The surface this binder covers is built mostly from loops, with a few helix and strand residues at its edges. An exposed tryptophan and a tyrosine give it an aromatic patch, while lysines, arginines and a few acidic residues make its rim strongly charged. It belongs to the target, a murein L,D-transpeptidase catalytic domain family protein from Sphingorhabdus. The binder is a nanobody. Every structure and every outcome below is a computed prediction; no experiment confirms any of them.

Target sequence: MHKSRIRNHDLIALADFSKPSRDPRFYIVDLRNGSSAHYLVAHGKGSDPSHSGWVQNFSNVHGSEATSAGSYLVSDTYIGQYGESRRLIGLDPQNDQAEARAIVIHPAWYVNQSLIHDQGKIGRSQGCFAFAKNDINVILERVAPGCLLYADKV

Starting binder sequence: EVQLVESGGGLVQAGDSLRLSCTASGRTSSIYLVAWFRQAPGKEREFVSVIEWGDGDTDYADSVRGRFSISADSAKNTVYLQMNSLKPEDTAVYYCAVTSLKDAFRPSVEETYDHWGQGTQVTVSS

Folding the sequences together gives this model.
């Protein structure tokens, strides 16, 4: 995949899956001034089958329910059964099945501070990048089409 | 079609515990969420708790958090609501509800759920 498709150079989104799900490990970095904001983000069930709260493996395989590492082009928005959601295009060999797997940015009920208080971790997605209901509007506003989203253990 | 049967309700005193059961039958393989709602006399039905079928993620209404615990026994197709430190305010008909929509993002909203049980009465005397 060709990274020249990235058209927004003012901002990058980073998901640092070296951190546990209870930590705000999704960063929106303003490249013009270096400021950043951070948010909770869920990883896929196939990346953490024991639900330890830690990513064990990445996978690009359809049906794995795993998070895929790599660079993503943030694409268009649609209204799905999750609510407002943002499509992602995998730009690297290790995530190039993202569109076929319907990997998107979406809100999720299982991402919130109450679950962290009750069980020390948030829930898991089916491979998507899932955010708290209270955060999703800011995520979708700032991580607009044409942005780079990078996911890995950083 | 999914059918749901609640059981375990009754009359108890404040401070007591009760365990409710919700047993699912029929087409149960597609169930995603199981929730408990309750309706006190003269009030609207309100969310109590939810569990994701199979994976065990849970959530609770603030009014019951720390006192109630939801769990599942998938071998028996049954979800339990353990209710501890019961108060007169917990008096209600308790309903079990399910949805198969895997993208259901509003578990506290009645419209999320497409199948409902008939309810079981819980009465907590002071």
């Amino acid at each position: 995949m060709h990274k020249s498709r990235i058209r927004n150079h003012d901002l990058i989104a980073l998901a640092d899956f070296s951190k546990p799900s209870r930590d705000p490990r999704f960063y929106i970095v303003d490249l013009r001034n270096g400021s950043s904001a951070h948010y909770l983000v869920a990883h896929g069930k196939g990346s953490d089958p024991s639900h330890s709260g830690w990513v064990q493996n990445f996978s690009n395989v359809h049906g794995s329910e795993a998070t895929s590492a790599g660079s993503y082009l943030v694409s268009d928005t649609y209204i799905g059964q999750y609510g407002e959601s943002r499509r992602l295009i995998g730009l690297d060999p290790q995530n190039d099945q993202a569109e076929a797997r319907a990997i998107v940015i979406h809100p999720a009920w299982y991402v919130n501070q109450s679950l962290i208080h009750d069980q020390g971790k948030i829930g898991r997605s089916q491979g998507c990048f899932a955010f708290a209901k209270n955060d999703i509007n800011v995520i979708l506003e700032r991580v607009a089409p044409g942005c780079l989203l990078y996911a890995d253990k950083v | 079609e999914v059918q749901l049967v609640e059981s375990g309700g009754g009359l108890v005193q404040a401070g007591d515990s009760l365990r409710l059961s919700c047993t699912a039958s029929g087409r149960t393989s597609s169930i995603y969420l199981v929730a408990w709602f309750r309706q006190a006399p003269g009030k609207e039905r309100e969310f109590v708790s939810v569990i994701e079928w199979g994976d065990g993620d849970t959530d609770y209404a603030d009014s019951v958090r720390g006192r109630f615990s939801i769990s599942a026994d998938s071998a028996k197709n049954t979800v339990y609501l353990q209710m501890n430190s019961l108060k007169p305010e917990d008096t209600a008909v308790y309903y079990c509800a399910v949805t198969s929509l895997k993208d259901a993002f509003r578990p506290s909203v009645e419209e999320t759920y497409d199948h409902w049980g008939q309810g079981t009465q819980v009465t907590v005397s002071s």

Numbering runs sequentially along each chain, not by an antibody scheme. In the starting design, binder Leu33 (CDR1), Glu52 and Asp59 (CDR2) and Pro107 (CDR3) pack on target Trp109. Binder Glu52 and Asp55 form salt bridges with target Lys45, and Asp55 also pairs with Arg124. This design is the first reference.

## Round 1: Y32K + D57G

Binder Tyr32, in CDR1, only grazes target Trp109 and Tyr110. Binder Asp57, in CDR2, hydrogen-bonds to target Gln119. On the matter of Y32K + D57G, binding is predicted to suffer, and the reference stays. The new side chains have no reliable placement. Glycine has no side chain to replace the aspartate's hydrogen bond, a likely but unisolated part of the loss.

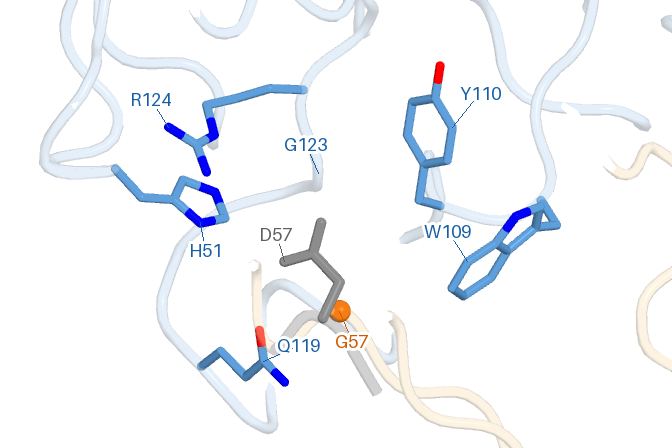
Close-up of D57G, with the old side chain gray, the new residue orange and target residues, including Gln119 and Trp109, blue. Each close-up shows one of several predicted models, with close polar atoms joined by dashes; some don't hold up in repeat predictions, and the text doesn't count them.

## Round 2: V50L + A104K

Binder Val50 (CDR2) and Ala104 (CDR3) both lightly touch target Trp109. With V50L + A104K in place, the binder is predicted to match the running best, and the reference stays. Leu50 now packs on Trp109, while Lys104 makes no more contact than alanine did. The extra greasy contact is probably too small to matter, though the pair could hide opposing effects.

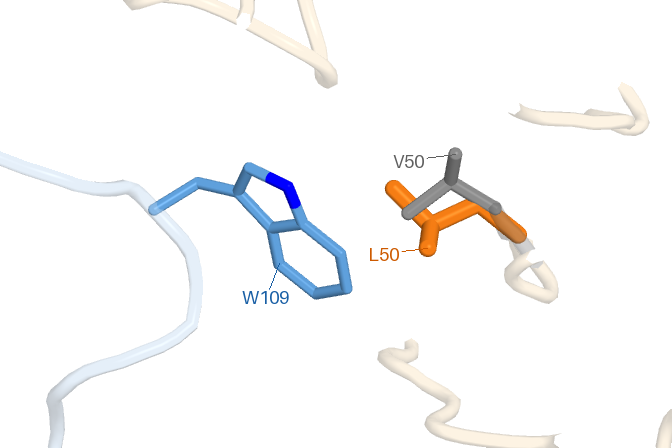
Close-up of V50L beside target Trp109.

## Round 3: D55E + R106G

Binder Asp55 (CDR2) holds its salt bridges with target Lys45 and Arg124; binder Arg106 (CDR3) just reaches target Lys133. Assuming the binder acquires D55E + R106G, the complex is predicted to be less stable, so the reference stays. No dependable pose shows the new contacts. Glutamate keeps the charge but is longer, which may disturb the pairing; the glycine could equally be responsible.

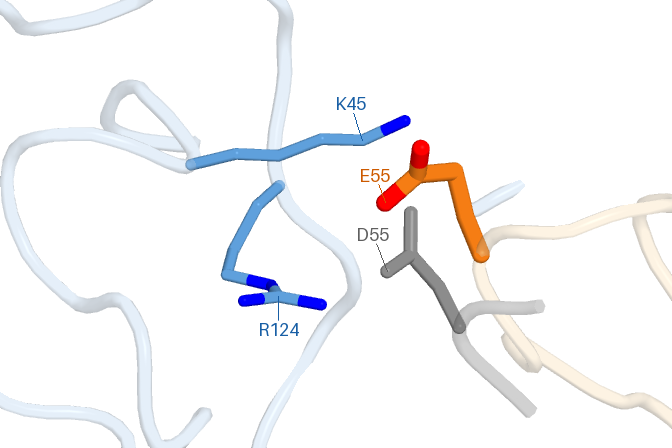
Close-up of D55E, with target Lys45 and Arg124.

## Round 4: D57M + T58Y + K102F + F105L

Binder Asp57 hydrogen-bonds to target Gln119, and neighbouring Thr58 lightly touches Trp109, Leu115 and Gln119. In CDR3, binder Lys102 skims target Gln126, and Phe105 packs on Gln81, Tyr82 and Gly83. On the matter of D57M + T58Y + K102F + F105L, binding is predicted to improve greatly, and all four substitutions enter the reference.

Met57 packs against His51, Trp109, Leu115, Gln119, Lys121, Ile122 and Gly123. Tyr58 packs on Gln119 and hydrogen-bonds to it through its backbone. Phe102 packs on Ser125 and Gln126, and Leu105 on Tyr82 and Pro107. Asp55 loses its Lys45 salt bridge but keeps the one with Arg124. The broader nonpolar contact probably helps, but no single substitution can claim the gain.

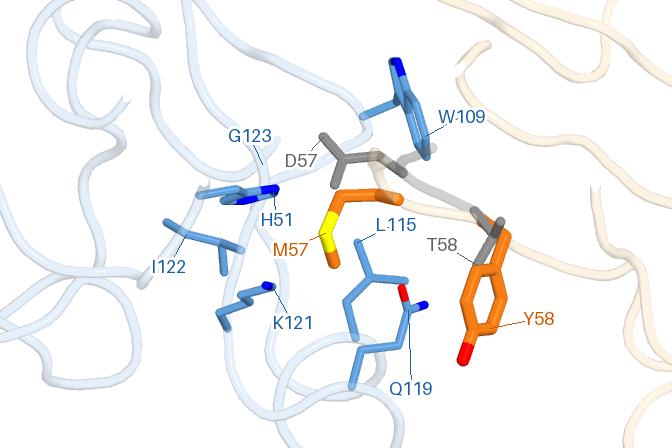
Close-up of D57M and T58Y, with target residues including His51, Trp109, Leu115 and Gln119.

## Round 5: Y32M + D55Q + G56L + L105V

In the reference, binder Tyr32 still only grazes Trp109 and Tyr110. Asp55 pairs with target Arg124 and makes a backbone hydrogen bond to His51; Gly56 brushes His51 and Gln119; Leu105 packs on Tyr82 and Pro107. With Y32M + D55Q + G56L + L105V in place, the binder is predicted to fall far behind the running best, and the reference stays. The new contacts cannot be placed reliably. Glutamine is uncharged and cannot keep the salt bridge, one possible cause among four substitutions.

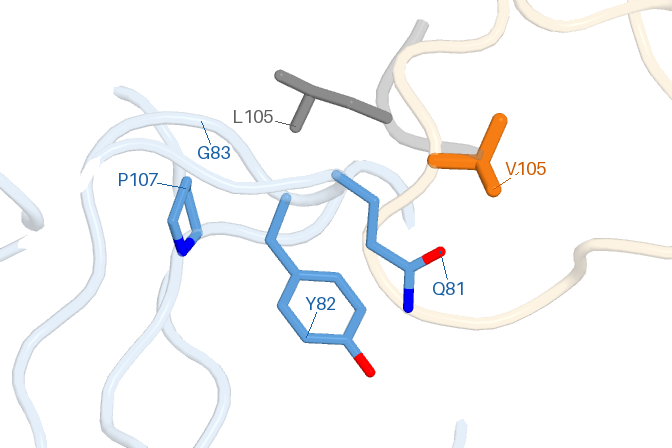
Close-up of L105V, with target residues including Tyr82 and Pro107.

## Round 6: G56R

Binder Gly56, in CDR2, lightly touches target His51 and Gln119. Assuming the binder acquires G56R, the complex is predicted to be far less stable, and the reference stays. Arg56 merely brushes Gln119, while Met57 loses its packing on Lys121 and Phe102 its packing on Ser125. A bulky side chain probably fits poorly where glycine had none.

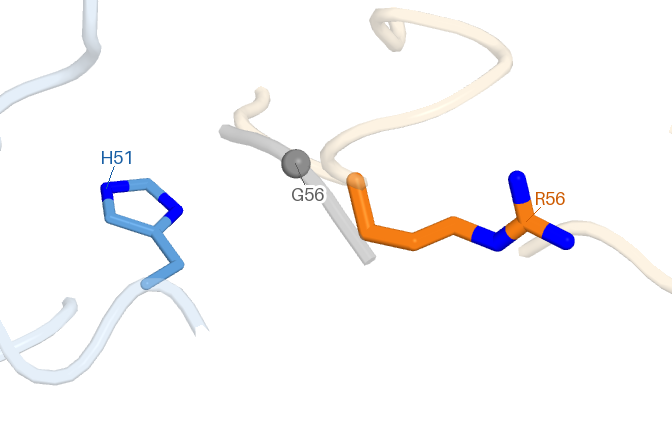
Close-up of G56R beside target His51.

## Round 7: Y58D

Binder Tyr58 packs on target Gln119 and hydrogen-bonds to it through its backbone. On the matter of Y58D, binding is predicted to be essentially unaffected, and the reference keeps tyrosine. Asp58 retains the backbone hydrogen bond and adds one from its side chain to Gln119. A polar contact appears to stand in for the lost packing.

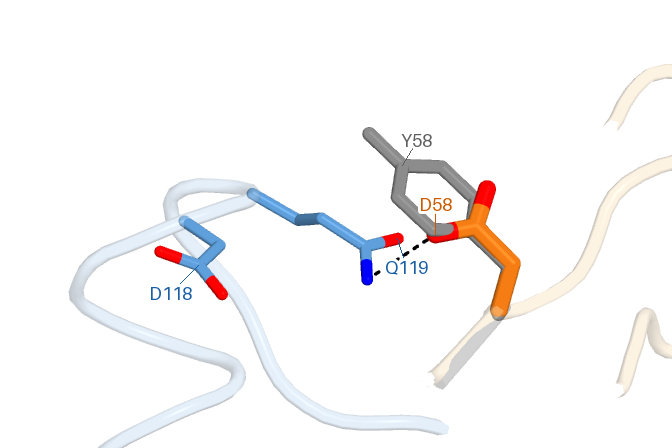
Close-up of Y58D, with target Asp118 and Gln119.

## Round 8: V50D + G56D + D59L + A104T

Binder Val50 and Ala104 graze Trp109, Gly56 grazes His51 and Gln119, and Asp59 packs on target Leu115. With V50D + G56D + D59L + A104T in place, the binder is predicted to underperform the running best, so the reference stays. Asp56 gains a salt bridge with Lys121 and a hydrogen bond to His51, and Leu59 adds packing on Trp109. Yet Asp50 finds no steady partner, and Met57 and Phe102 each lose a contact. Placing a charge at position 50, near the tryptophan, may cost something, but the contacts do not settle it.

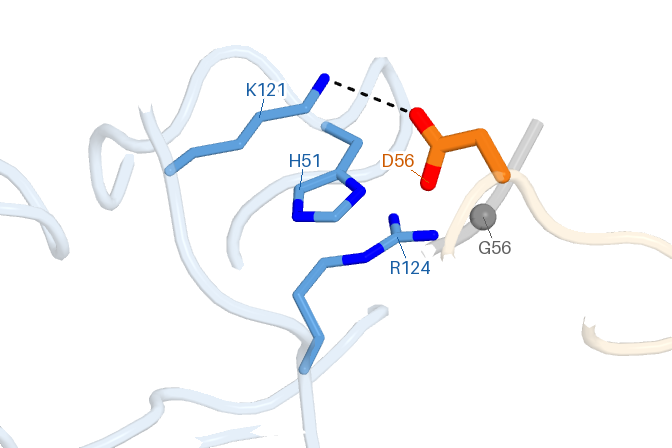
Close-up of G56D, with target His51, Lys121 and Arg124.

## Round 9: Y32K

This substitution returns alone, against binder Tyr32's slight contact with Trp109 and Tyr110. Assuming the binder acquires Y32K, the complex is predicted to be about as stable as before, and the reference stays. Lys32 touches nothing steadily, and Met57 and Phe102 each give up a contact. Tyr32 was contributing little contact here, so there was probably little to lose.

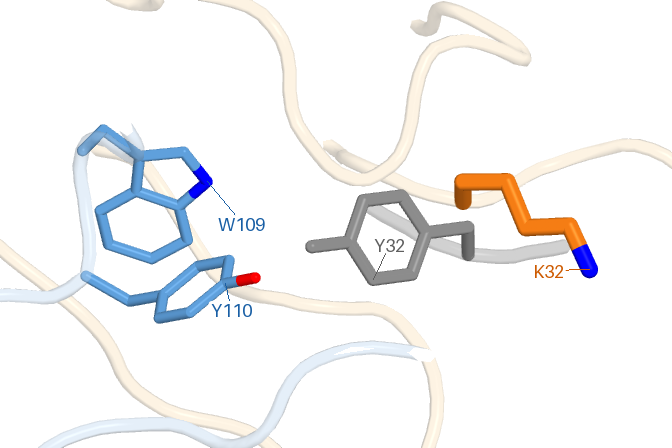
Close-up of Y32K, with target Trp109 and Tyr110.

## Round 10: E52L

Binder Glu52, in CDR2, has no steady target contact in the current reference. On the matter of E52L, binding is predicted to suffer, and the reference stays. Leu52 does pack on Trp109, as Val50 now does, but Met57 lets go of that tryptophan and Phe102 of Ser125. The rearrangement may cancel the gain; the contacts do not fully explain the loss.

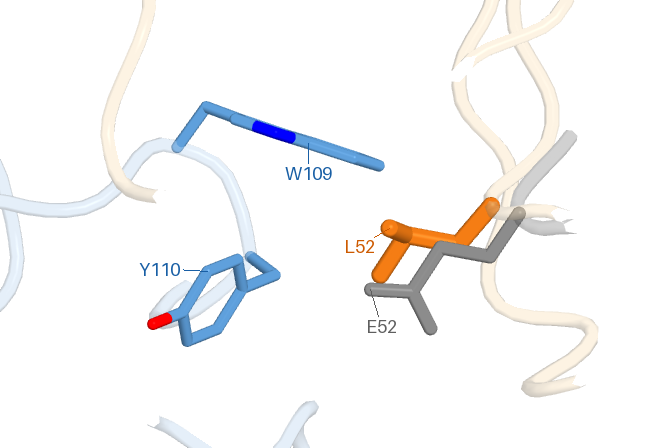
Close-up of E52L, with target Trp109 and Tyr110.

## Round 11: Y58T + F102K

Binder Tyr58 packs on and hydrogen-bonds to Gln119; binder Phe102 packs on Ser125 and Gln126. With Y58T + F102K in place, the binder is predicted to trail the running best by a wide margin, and the reference stays. Thr58 and Lys102 make only light contacts, and the backbone hydrogen bond at position 58 disappears. Losing packing at both sites is a plausible cause, with the shares unknown.

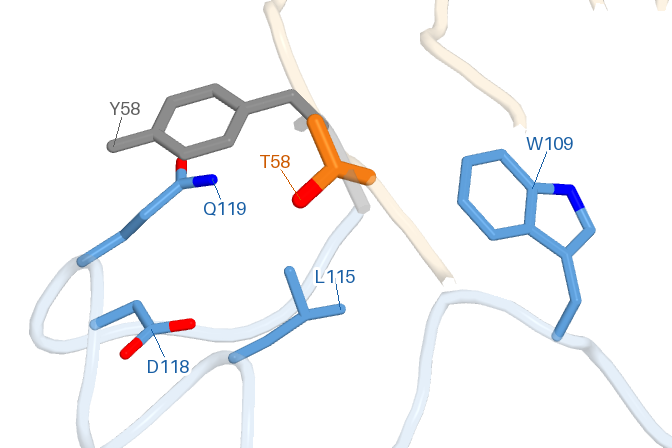
Close-up of Y58T, with target residues including Trp109 and Gln119.

## Round 12: Y32H + D55A + M57G + Y58N

Alongside the grazing Tyr32, this round alters three working CDR2 residues: Asp55, paired with Arg124; Met57, packed across the surface from His51 to Gly123; and Tyr58, set on Gln119. Assuming the binder acquires Y32H + D55A + M57G + Y58N, the complex is predicted to be far less stable, and the reference stays. No trustworthy pose emerges. Removing both a charge and a large nonpolar side chain probably hurts, though the round cannot separate them.

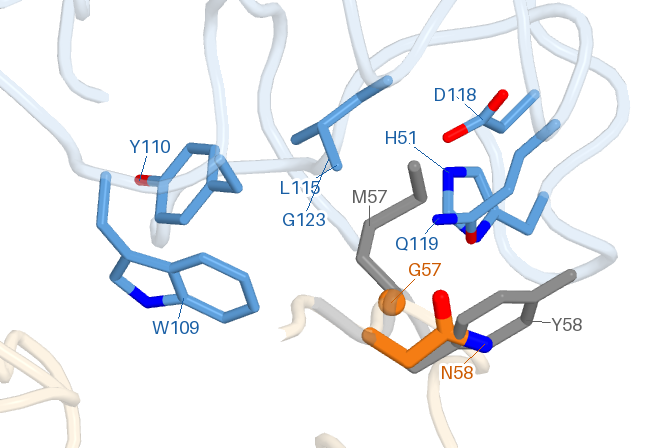
M57G and Y58N, the variant laid onto the earlier design's pose, with target residues including His51, Trp109 and Gln119.

## Round 13: D55R + R106Y

Binder Asp55 pairs with Arg124 and hydrogen-bonds to His51 through its backbone; binder Arg106 has no steady contact. On the matter of D55R + R106Y, binding is predicted to improve, and both substitutions enter the reference. Arg55 forms a salt bridge with target Glu65, hydrogen-bonds to the backbone of Arg124 and Ser125, and packs on Lys45 despite their like charges. Tyr106 only skims Lys133. Arginine's new polar contacts probably help, but the substitutions are not separated.

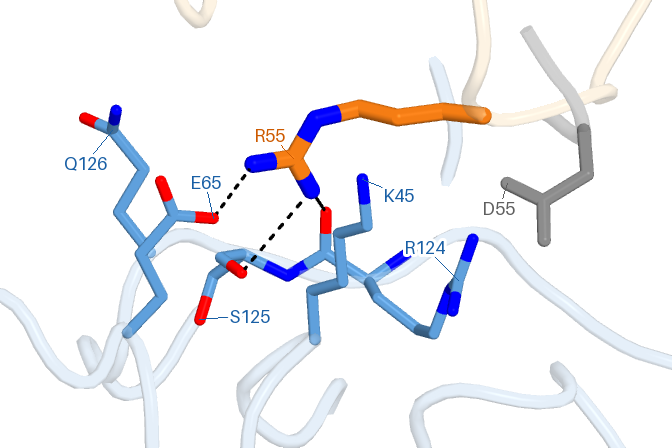
D55R, the old binder laid onto the new pose, with target residues including Lys45, Glu65 and Arg124.

## Round 14: G54K + Y58D + D103Y + A104G

Binder Gly54 (CDR2) brushes Lys45, Tyr58 sits on Gln119, and Ala104 skims Trp109. Asp103 (CDR3) packs on Tyr82 and Tyr110 and hydrogen-bonds to the latter. With G54K + Y58D + D103Y + A104G in place, the binder is predicted to fall far short of the running best, and the reference stays. The pose is unreliable. Lys54 would bring a positive charge towards Lys45, a possible but unisolated reason.

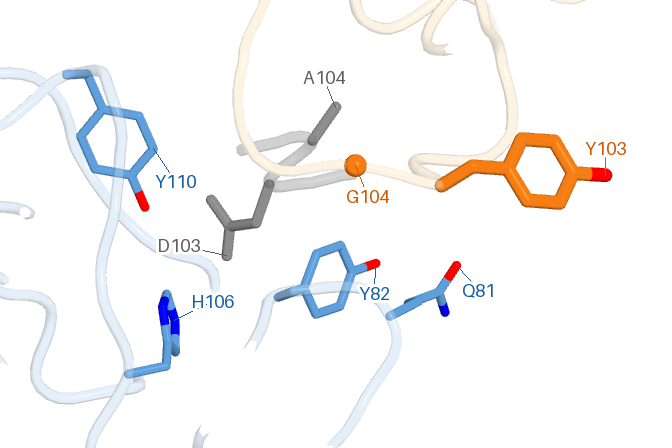
D103Y and A104G, the variant laid onto the earlier design's pose, with target residues including Tyr82 and Tyr110.

## Round 15: G54D

Binder Gly54 again starts from its light touch on target Lys45. Assuming the binder acquires G54D, the complex is predicted to be more stable, and the substitution enters the reference. Asp54 forms a salt bridge with Lys45; the attraction of opposite charges is the likely reason.

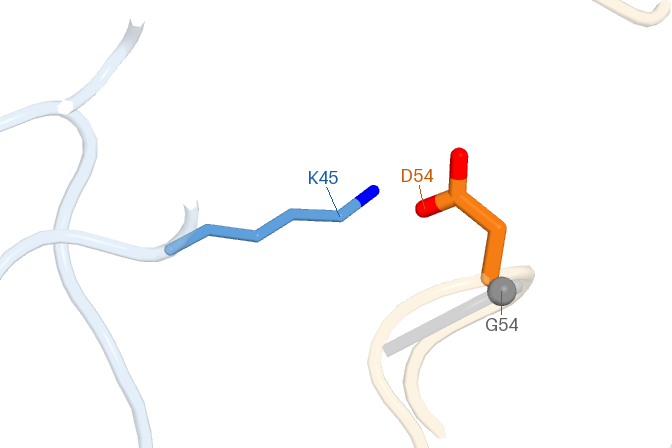
Close-up of G54D, with target Lys45.

## The final design

The reference after G54D is the best design overall, predicted to bind far better than the start.

Final binder sequence: EVQLVESGGGLVQAGDSLRLSCTASGRTSSIYLVAWFRQAPGKEREFVSVIEWDRGMYDYADSVRGRFSISADSAKNTVYLQMNSLKPEDTAVYYCAVTSLFDALYPSVEETYDHWGQGTQVTVSS

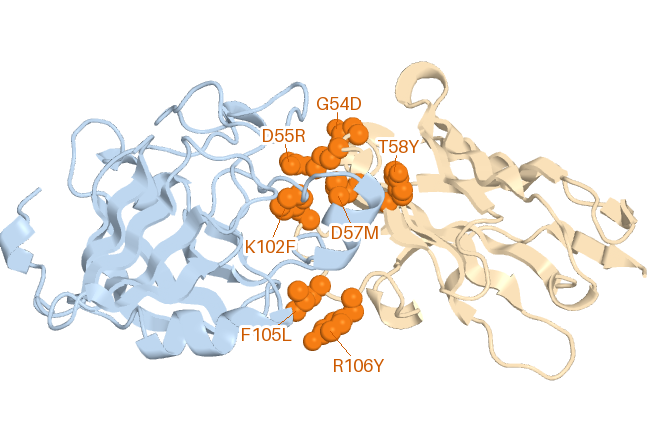
The whole final complex, target pale blue and binder pale orange, with side chains that differ from the start as orange spheres.

## What this target wants from a binder

The predictions favor a CDR2 that combines charge and nonpolar bulk. Position 54 wants a negative charge for target Lys45, the clearest lesson because G54D was tested alone. Position 55 appears to suit arginine, which reaches Glu65 and the Arg124 to Ser125 backbone, though it arrived with R106Y. Position 56 is best left as glycine: arginine alone does great harm, and leucine and aspartate appear only in losing combinations.

Position 57 seems to want a long nonpolar side chain among His51, Leu115, Gln119 and Ile122; both glycine variants lose, but always in company. Position 58 needs a partner for Gln119, and tyrosine or aspartate serves about equally. Glutamate at 52 is worth keeping, even though its contacts do not fully say why.

In CDR3, Phe102 against Ser125 and Gln126 and Leu105 near Pro107 belong to the winning combination, without individual proof. Position 32 tolerates lysine. Above all, the predictions advise against bulk at position 56, and against assuming that one more contact with Trp109 means tighter binding.